Substitutions in an antibody Fv against a Nocardia DUF3846 protein

The target was a DUF3846 domain-containing protein from Nocardia: MRVVLIKPDEAPQTVEISGSMEDILRLLDCDYAETVTLTPATLLLHSDSAKRESRAENVGATVFFQYAGARFEDHIAGNAVIVGVDDEGEFAEPDLNTLMSAVEAYEKNKDR

The starting Fv, its heavy (H:) and light (L:) chains each numbered sequentially, was: VH: EVQLVESGGGLVQPGGSLRLSCAASGFTLYNKYTSWVRQAPGKGLEWVSVIDIFGRIFYADSVKGRFTISRHNSKNTLYLQMNSLRAEDTAVYYCARGSFGKDVWGQGTTVTVSS VL: DIVMTQSPSFLSASVGDRVTITCRASQGIRNGLAWYQQKPGKAPKLLIYAINYLASGVPSRFSGSGSGTEFTLTISSLQPEDFATYYCQQDSGSSPWTFGQGTKLEIK

Here is the predicted structure of the unmutated complex.
């Protein structure tokens, strides 16, 4: 199963995993994650403790966070993962074409 | 096919205890968002307790220290141990599984706390 | 805790009407807002999650909108089966989950 890993100050990268929660938590380098719905079929996962641990701000992931309605002063710290979700709520490969088109349109218009 | 069935409700005196069970069929409770939600007669919905998809446990302030949620993965059953019961705990108790865009609810089990 | 306040608490409407129910959060939330429908004697049913996405099997006459602290559920053309009580819920990640007090939609 391919998912997208976003590290602070790095371009998003595709990573192969088993699709287990344990693999996702390993990528996030945390014990627990917060989930954010990006589209009906796409989630953003990030560490719930990364801000308390003073991890680096993740500007790339924060773009998706803002797309999902986060306040402009809020941000993602540490690693983030984009994963798909099927109709039964199980992890799946994300539909990146649909997601990236929506996010690029959001980014283009938010400065206006 | 996909089903949650609650049991263990009944009449109990104040200060008493009950254990509610919620048996799942057609899916496994392991790594699912699972919760108890209650509704007092004529009142709205109140969340009681949650086990999130990571296994973290949360309680509403009104039940902290009195109620304990647990999940037995081998039995595919969610439990709510209710101690030091009060009249205000009188409600229909639902168990629920949340999935992104789909939910499963039981039909509820009634708890009545009365002298 | 985030307090969710619905308005109105009661609404009387006729079949075919456009109905709007409002939910206000005591502080800003992300897109972790859901709407539930409950008929008497039945368990709740998810209608909308993440502000504006329809749950599986929900008719397109239901829609959600809002941001920040104010959110709405709209039924574009009320049907006989839509007379029920509606609840909003915030379910933002690690925050405690809370329901609004409910809006009872009745036949006029």
């Amino acid at each position: 199963m391919r998912v997208v890993l976003i590290k602070p100050d790095e371009a998003p990268q595709t990573v192969e995993i088993s699709g287990s929660m344990e693999d996702i938590l390993r990528l996030l380098d945390c014990d627990y994650a917060e989930t954010v719905t990006l589209t009906p079929a796409t989630l953003l996962l990030h560490s719930d403790s990364a801000k308390r641990e003073s991890r680096a701000e993740n500007v790339g992931a924060t773009v998706f966070f803002q797309y999902a309605g986060a306040r402009f002063e809020d941000h993602i710290a540490g690693n983030a993962v984009i994963v798909g979700v099927d109709d039964e709520g199980e992890f799946a490969e994300p539909d990146l074409n649909t997601l990236m088109s929506a996010v690029e349109a959001y980014e283009k218009n938010k400065d206006r | 096919e996909v089903q949650l069935v609650e049991s263990g409700g009944g009449l109990v005196q104040p200060g008493g205890s009950l254990r509610l069970s919620c048996a799942a069929s057609g899916f496994t409770l392991y790594n699912k968002y699972t919760s108890w939600v209650r509704q007092a007669p004529g009142k709205g919905l109140e969340w009681v307790s949650v086990i999130d998809i990571f296994g973290r446990i949360f309680y509403a302030d009104s039940v902290k220290g009195r109620f304990t949620i647990s999940r037995h993965n081998s039995k595919n059953t969610l439990y709510l141990q209710m101690n030091s019961l009060r009249a205000e705990d009188t409600a229909v108790y639902y168990c629920a599984r949340g999935s992104f865009g789909k939910d499963v609810w039981g039909q509820g089990t009634t708890v009545t706390v009365s002298s | 805790d985030i307090v969710m306040t619905q308005s109105p608490s009661f609404l009387s409407a006729s079949v075919g009407d456009r109905v709007t129910i409002t939910c206000r959060a005591s502080q800003g939330i992300r897109n972790g807002l859901a709407w539930y429908q409950q008929k008497p004697g039945k368990a709740p049913k998810l209608l909308i999650y993440a502000i504006n996405y329809l749950a599986s099997g929900v008719p397109s006459r239901f829609s959600g909108s809002g941001s920040g602290t104010e959110f709405t559920l709209t039924i574009s053309s009320l049907q006989p089966e839509d007379f029920a009580t509606y609840y909003c819920q915030q379910d933002s990640g690690s925050s405690p989950w809370t329901f609004g007090q409910g809006t009872k939609l009745e036949i006029k």

All structures and binding effects described here were computed, and none should be read as an experimental finding.

Relative to the starting design, H:F54K with H:S99G made a poorer predicted binder. In CDR-H2, H:Phe54 had rested against the target's Met21, Leu25, Tyr32 and Ala33 (target residues carry no prefix), while H:Ser99 in CDR-H3 had hydrogen-bonded to the Glu88 backbone. The mutant could not be placed reliably. Lysine plausibly suited that hydrophobic patch badly, though glycine may also have loosened CDR-H3.

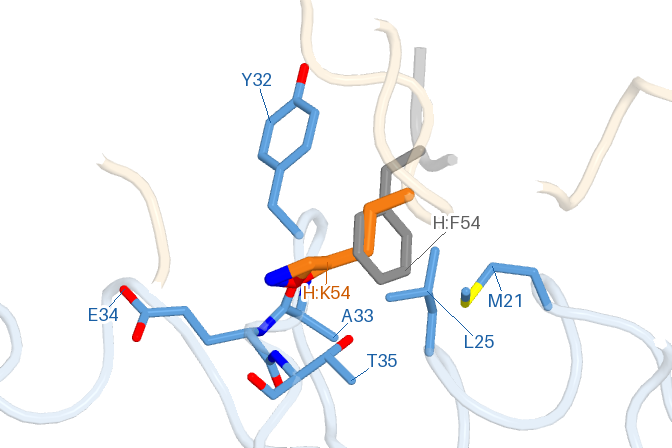
H:F54K beside Met21, Leu25, Tyr32 and Ala33, with the old side chain gray, the new one orange and target residues blue. In every panel, a dashed line is a polar contact in that particular model; the description keeps to bonds found in a majority of the models.

The H:K102H mutant, modelled with the target, seemed a weaker binder. H:Lys102 in CDR-H3 had touched Asp87 and formed a salt bridge with Glu88. The new pose was uncertain, but a shorter, mostly neutral histidine would struggle to keep that pairing.

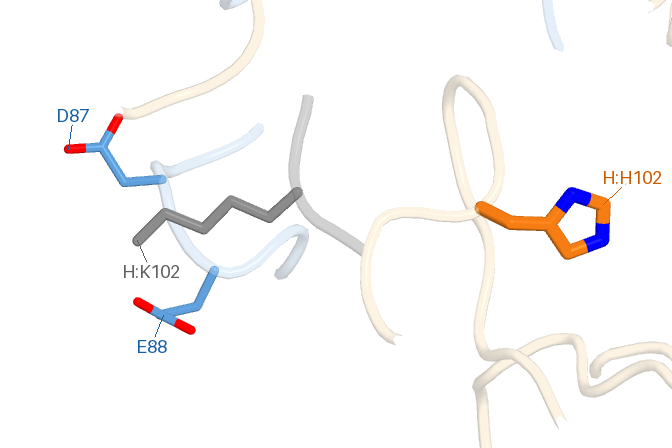
H:K102H overlaid on the earlier pose, near Asp87 and Glu88.

With H:F100R, the Fv was predicted to bind more tightly. The CDR-H3 arginine kept phenylalanine's contacts with Leu43 and Val85 and added a hydrogen bond to Thr37. Its long aliphatic stem and polar tip apparently suited a hydrophobic surface with a polar edge. This mutant became the running best.

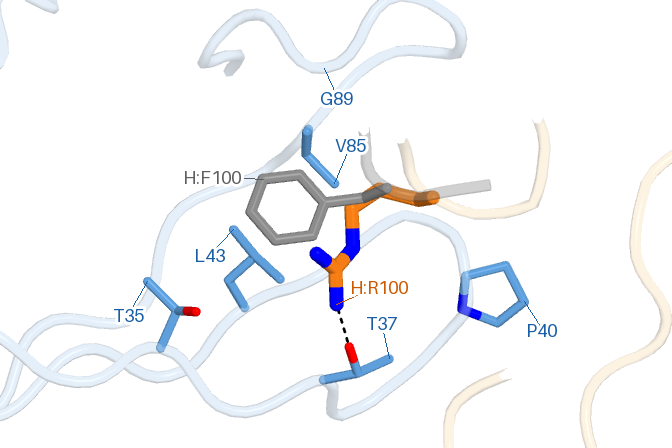
H:F100R among Thr37, Leu43 and Val85.

Adding H:F54W and L:Y53F made a better predicted binder, and both were carried forward. Tryptophan retained most of phenylalanine's neighbours, reached Ile24, Leu45 and Phe91, and hydrogen-bonded to the Ala33 backbone. Nearby, H:Asn31 gained contact with Met21. In CDR-L2, L:Phe53 gave up tyrosine's bond to the Leu38 backbone but lay against Thr37 as well as Thr39 and Pro40. Fuller hydrophobic packing was a likely explanation, although neither substitution was tested alone.

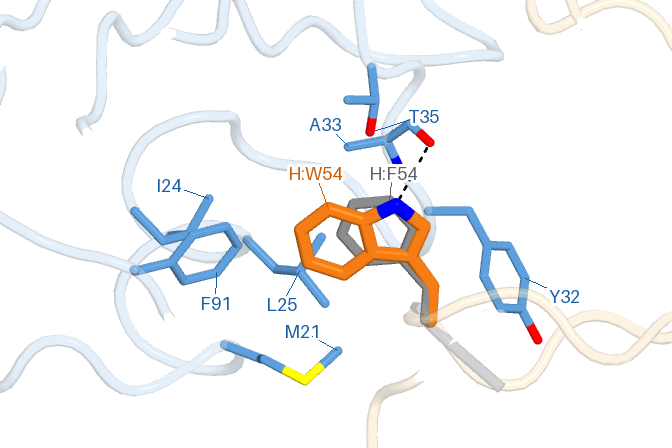
H:F54W among Met21, Ile24, Leu25, Tyr32 and Phe91.

The mutant carrying H:K32N and L:Y49G appeared a far weaker binder in the model, with no dependable pose. H:Lys32 in CDR-H1 had paired with Glu90, whereas the framework residue L:Tyr49 had only grazed Thr37 and Pro40. Losing the charge, the ring's structural support, or both could have been responsible.

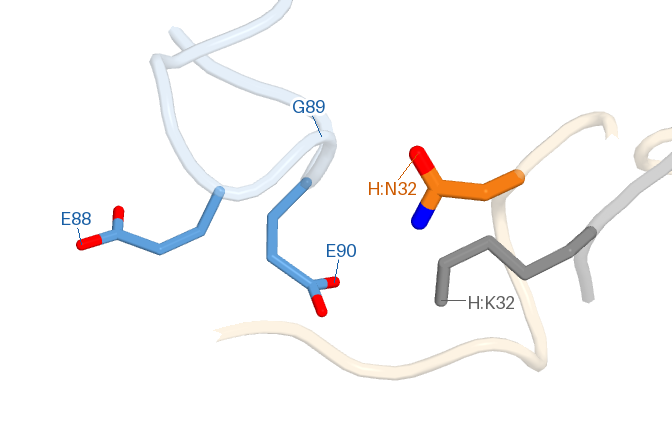
H:K32N near Glu88, Gly89 and Glu90.

With H:S99A and L:F53N, predicted binding was much looser. Serine had bonded to the Asp87 backbone in the running best, and alanine made no lasting contact. L:Asn53 kept Pro40 but lost Thr37 and Thr39, suggesting that a small amide could not cover the surface as a ring had.

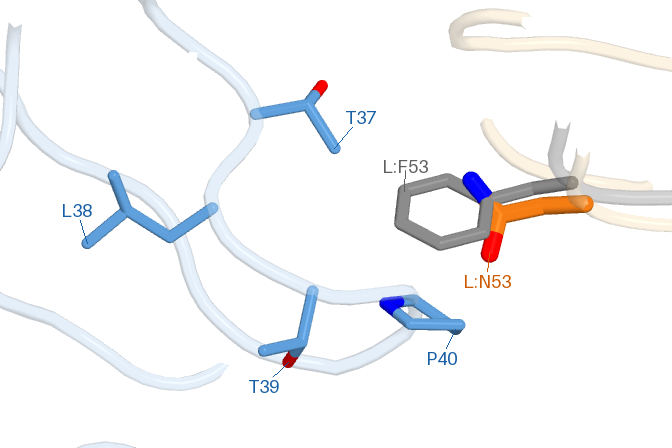
L:F53N beside Thr37, Thr39 and Pro40.

Relative to the running best, H:W54F with H:R100T made a far poorer predicted binder. Phenylalanine lost Ile24, Leu45, Phe91 and the Ala33 bond. Threonine touched only Val85, giving up Leu43 and arginine's hydrogen bonds, which by then reached Thr37 and the backbones of Thr39 and Pro40. Both sites seemed to need the longer reach.

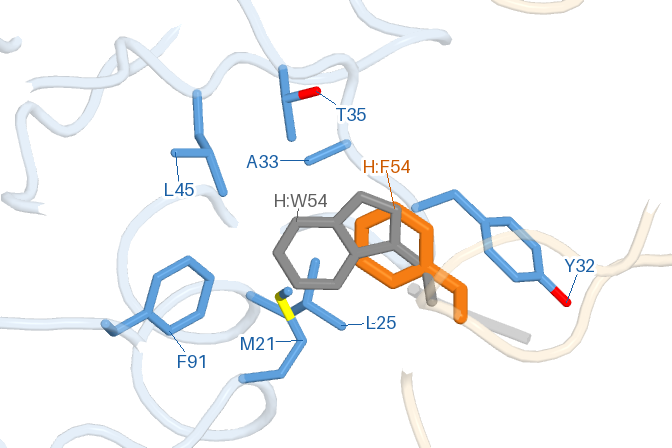
H:W54F among Met21, Leu25, Leu45 and Phe91.

Modelled in the complex, the mutant with H:I53M and H:R100L seemed a weaker binder. Methionine in CDR-H2 traded isoleucine's Met21 contact for Phe91. Leucine preserved packing against Leu43 and Val85 but offered no hydrogen bonds, which again hinted that arginine's polar tip mattered.

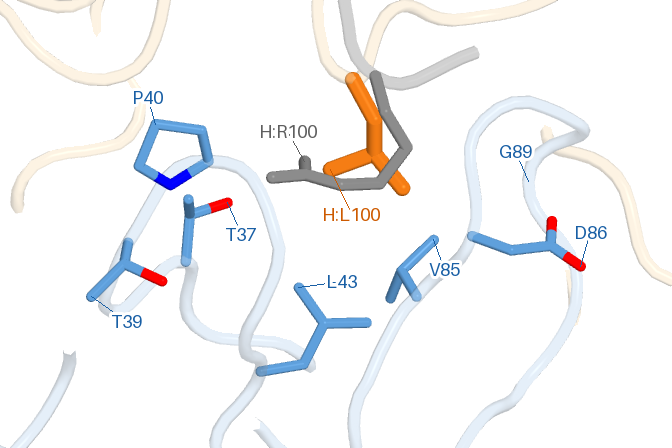
H:R100L among Thr37, Pro40, Leu43 and Val85.

With H:R97N and L:N31V, the Fv was expected to bind far more loosely. H:Arg97 in CDR-H3 had formed a salt bridge with Glu88, and L:Asn31 in CDR-L1 had bonded to the backbones of Thr37 and Ala68. No trustworthy pose emerged, but removing a charge and a hydrogen-bonding amide probably disturbed these polar anchors.

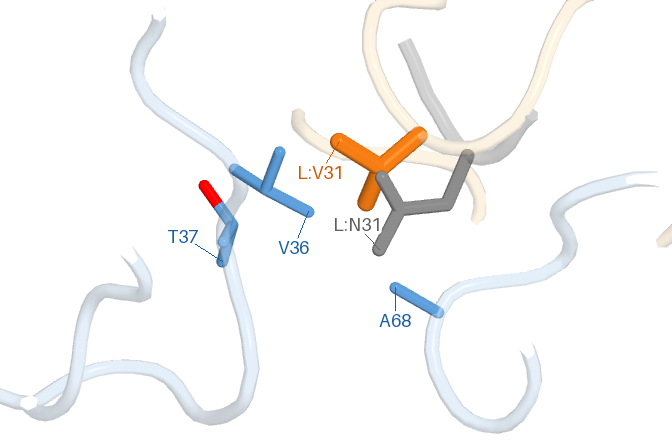
L:N31V overlaid on the earlier pose, near Val36, Thr37 and Ala68.

Combining H:W54V with L:R30L made a much poorer predicted binder, whose placement was unresolved. Valine was presumably too small to fill tryptophan's hydrophobic site. L:Arg30 in CDR-L1 had lain against Phe65, Gly69 and Ala70, and this mutant alone could not separate the two effects.

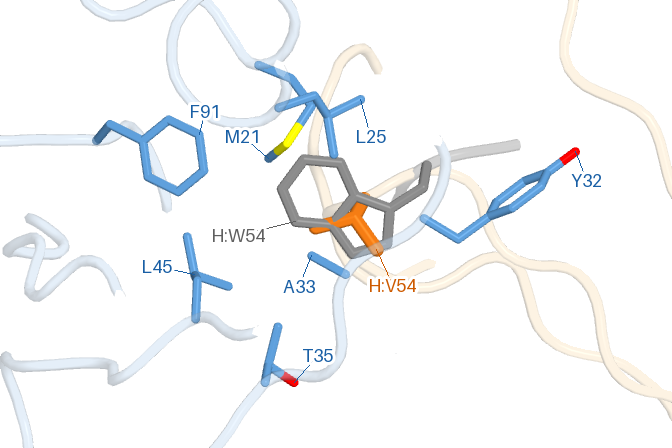
H:W54V among Met21, Leu25, Tyr32 and Phe91.

The mutant with H:R56V and L:R30T was modelled as a far weaker binder. H:Arg56 in CDR-H2 had packed against Tyr32, bonded to the Ala33 backbone and paired with Asp48; valine kept only Tyr32. L:Thr30 kept only Phe65. Both shorter side chains apparently fell short of their partners.

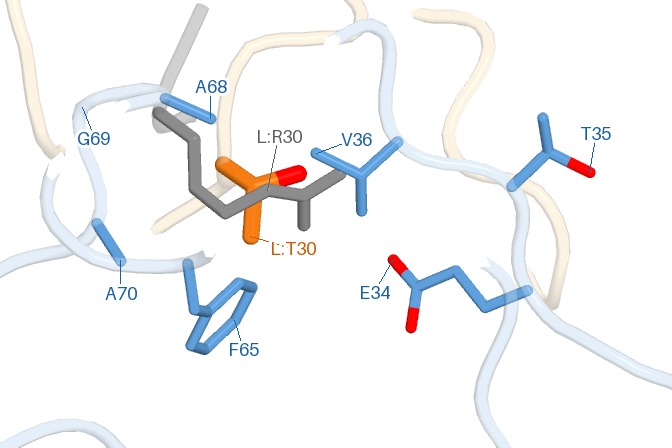
L:R30T near Phe65, Gly69 and Ala70.

With H:R56W and H:R100W, computed binding was much looser, and the model settled on no clear pose. Bulky neutral rings probably could not replace the Asp48 salt bridge or the hydrogen bonds around Thr37.

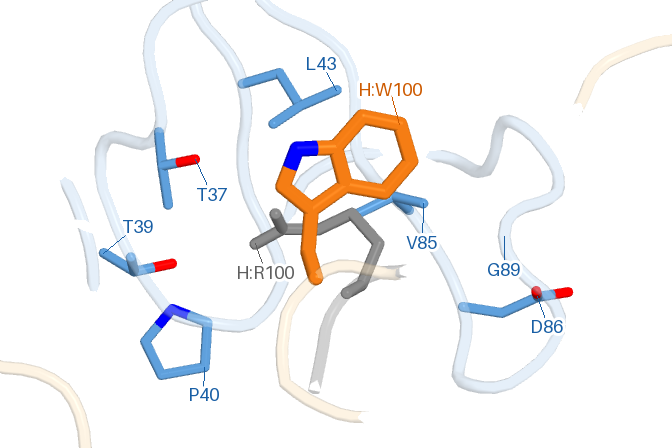
H:R100W among Thr37, Thr39, Leu43 and Val85.

Relative to the running best, L:R30L alone made a roughly equivalent predicted binder and was not kept. Leucine retained Phe65, Gly69 and Ala70 and added Val36, so this position seemed to need packing more than charge. By inference, the earlier large loss with H:W54V and L:R30L came mainly from the valine.

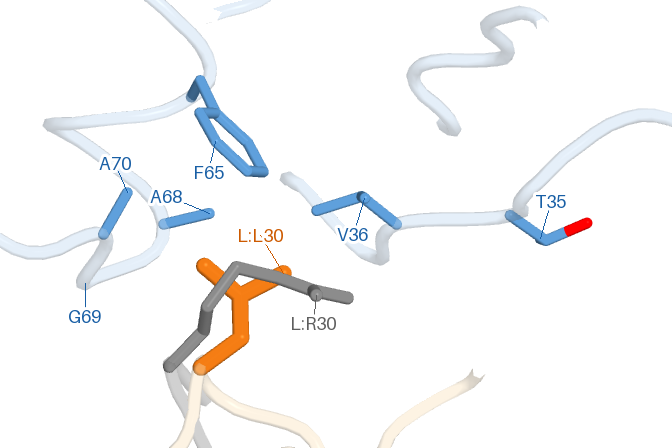
L:R30L near Val36, Phe65, Gly69 and Ala70.

The mutant with H:Y30R and H:R56Y seemed a weaker binder when modelled. The CDR-H1 position stayed peripheral, brushing Glu90 instead of Glu22. H:Tyr56 kept Tyr32 and bonded to the Asp31 backbone instead of Ala33, but lost Asp48, and H:Lys102 also lost its pairing with Glu88. The new hydrogen bonding apparently did not repay two salt bridges.

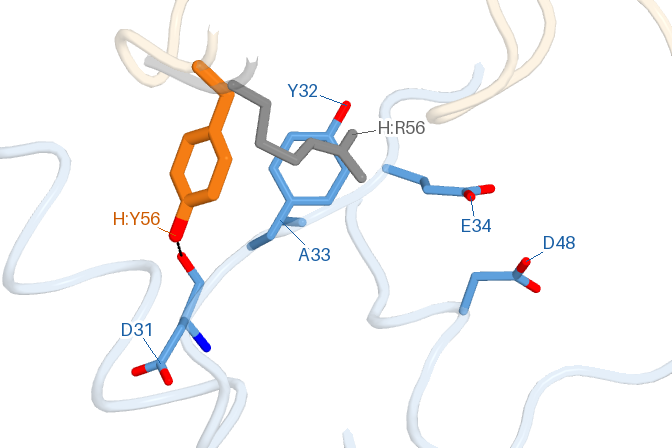
H:R56Y near Asp31, Tyr32 and Asp48.

With H:R56I and L:S94V, the Fv was predicted to bind far more loosely and could not be positioned with confidence. L:Ser94 in CDR-L3 had only skimmed Glu34, so removing the charge facing Asp48 was the likelier cause, though a change in loop shape remained possible.

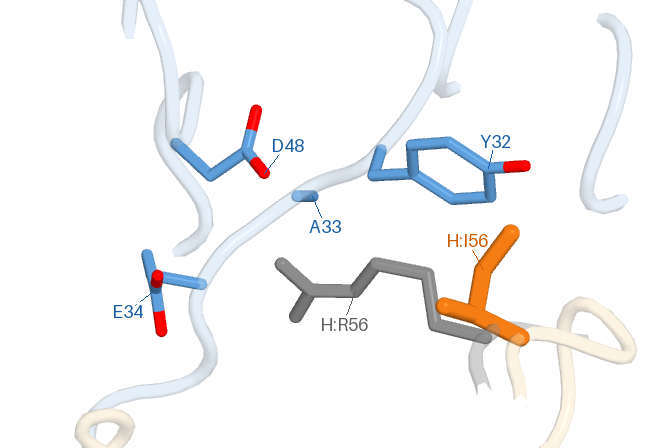
H:R56I overlaid on the earlier pose, near Tyr32, Ala33 and Asp48.

Together, H:R56K and L:G93E made a better predicted binder, which became the running best. Lysine lost the Ala33 bond but preserved Tyr32 packing and the Asp48 salt bridge. In CDR-L3, glycine had scarcely reached Glu34, whereas glutamate packed against it, bringing like charges close. These contacts did not explain the gain, and neither substitution could be credited alone.

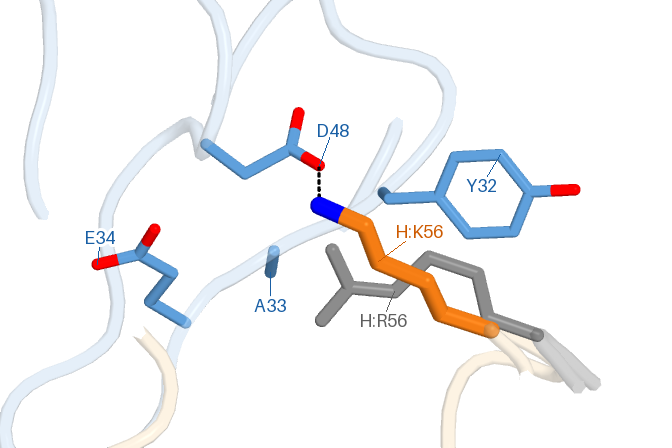
H:R56K near Tyr32, Glu34 and Asp48.

The mutant with L:G32Y and L:D91Y appeared a much weaker binder in the model and had no reliable pose. Neither original residue, in CDR-L1 and CDR-L3, had steadily touched the target, so lost contacts offered no explanation. Two large rings may have crowded the loops.

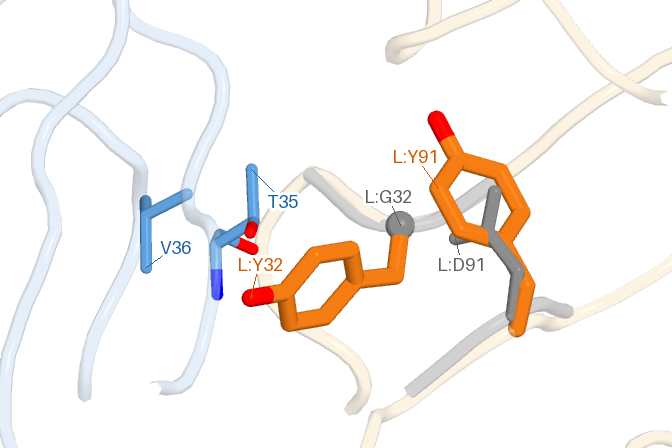
L:G32Y and L:D91Y overlaid on the earlier pose, near Thr35 and Val36.

With H:I53Q and L:R30A, predicted binding was looser. Glutamine only brushed Met21, where isoleucine had packed, and alanine hardly reached Phe65, Gly69 and Ala70. Thinner packing at both sites seemingly outweighed a new hydrogen bond from H:Tyr30 to Glu22.

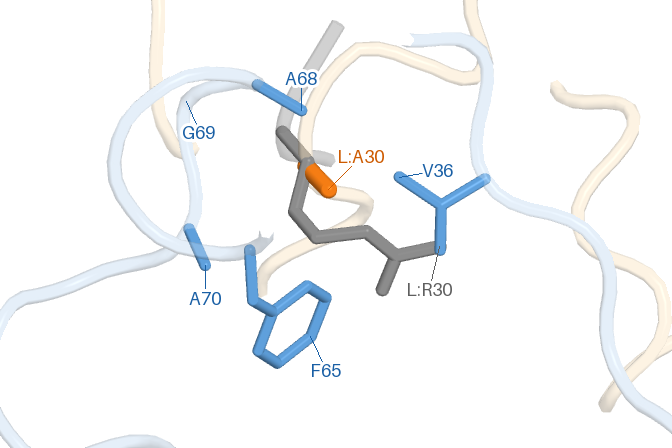
L:R30A near Phe65, Gly69 and Ala70.

The best design overall carried H:F54W, H:R56K, H:F100R, L:Y53F and L:G93E. Its interface was confidently modelled, and it was predicted to bind far better than the start. Its sequence was: VH: EVQLVESGGGLVQPGGSLRLSCAASGFTLYNKYTSWVRQAPGKGLEWVSVIDIWGKIFYADSVKGRFTISRHNSKNTLYLQMNSLRAEDTAVYYCARGSRGKDVWGQGTTVTVSS VL: DIVMTQSPSFLSASVGDRVTITCRASQGIRNGLAWYQQKPGKAPKLLIYAINFLASGVPSRFSGSGSGTEFTLTISSLQPEDFATYYCQQDSESSPWTFGQGTKLEIK

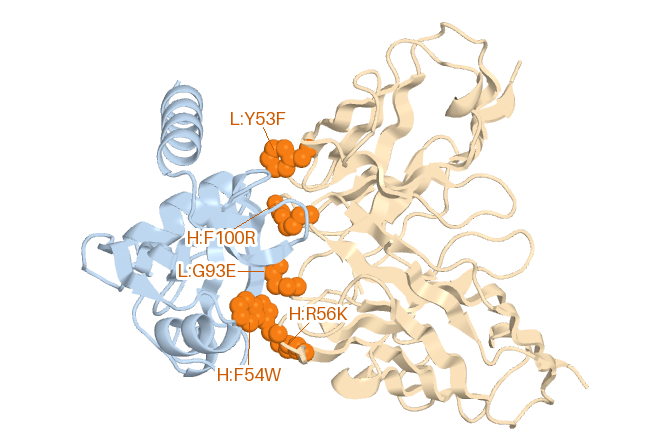
The final complex, with the target pale blue, the binder pale orange and side chains differing from the start as orange spheres.

In sum, the predictions favored a large aromatic, H:Trp54, in the hydrophobic site around Met21, Leu25 and Phe91, and the long H:Arg100 lying across Leu43 and Val85 while hydrogen-bonding near Thr37. They favored positive charges facing the target's acids: H:Lys56 at Asp48, H:Lys32 at Glu90 and H:Lys102 at Glu88. On the light chain, they favored the ring of L:Phe53 over Thr39 and Pro40, the amide of L:Asn31 at the Thr37 backbone, and a sizeable side chain such as L:Arg30 or L:Leu30 against Phe65. Although much of the evidence came from paired substitutions, the predictions argued against shrinking the packing residues, neutralizing the salt bridges, or putting bulky rings in place of L:Gly32 and L:Asp91.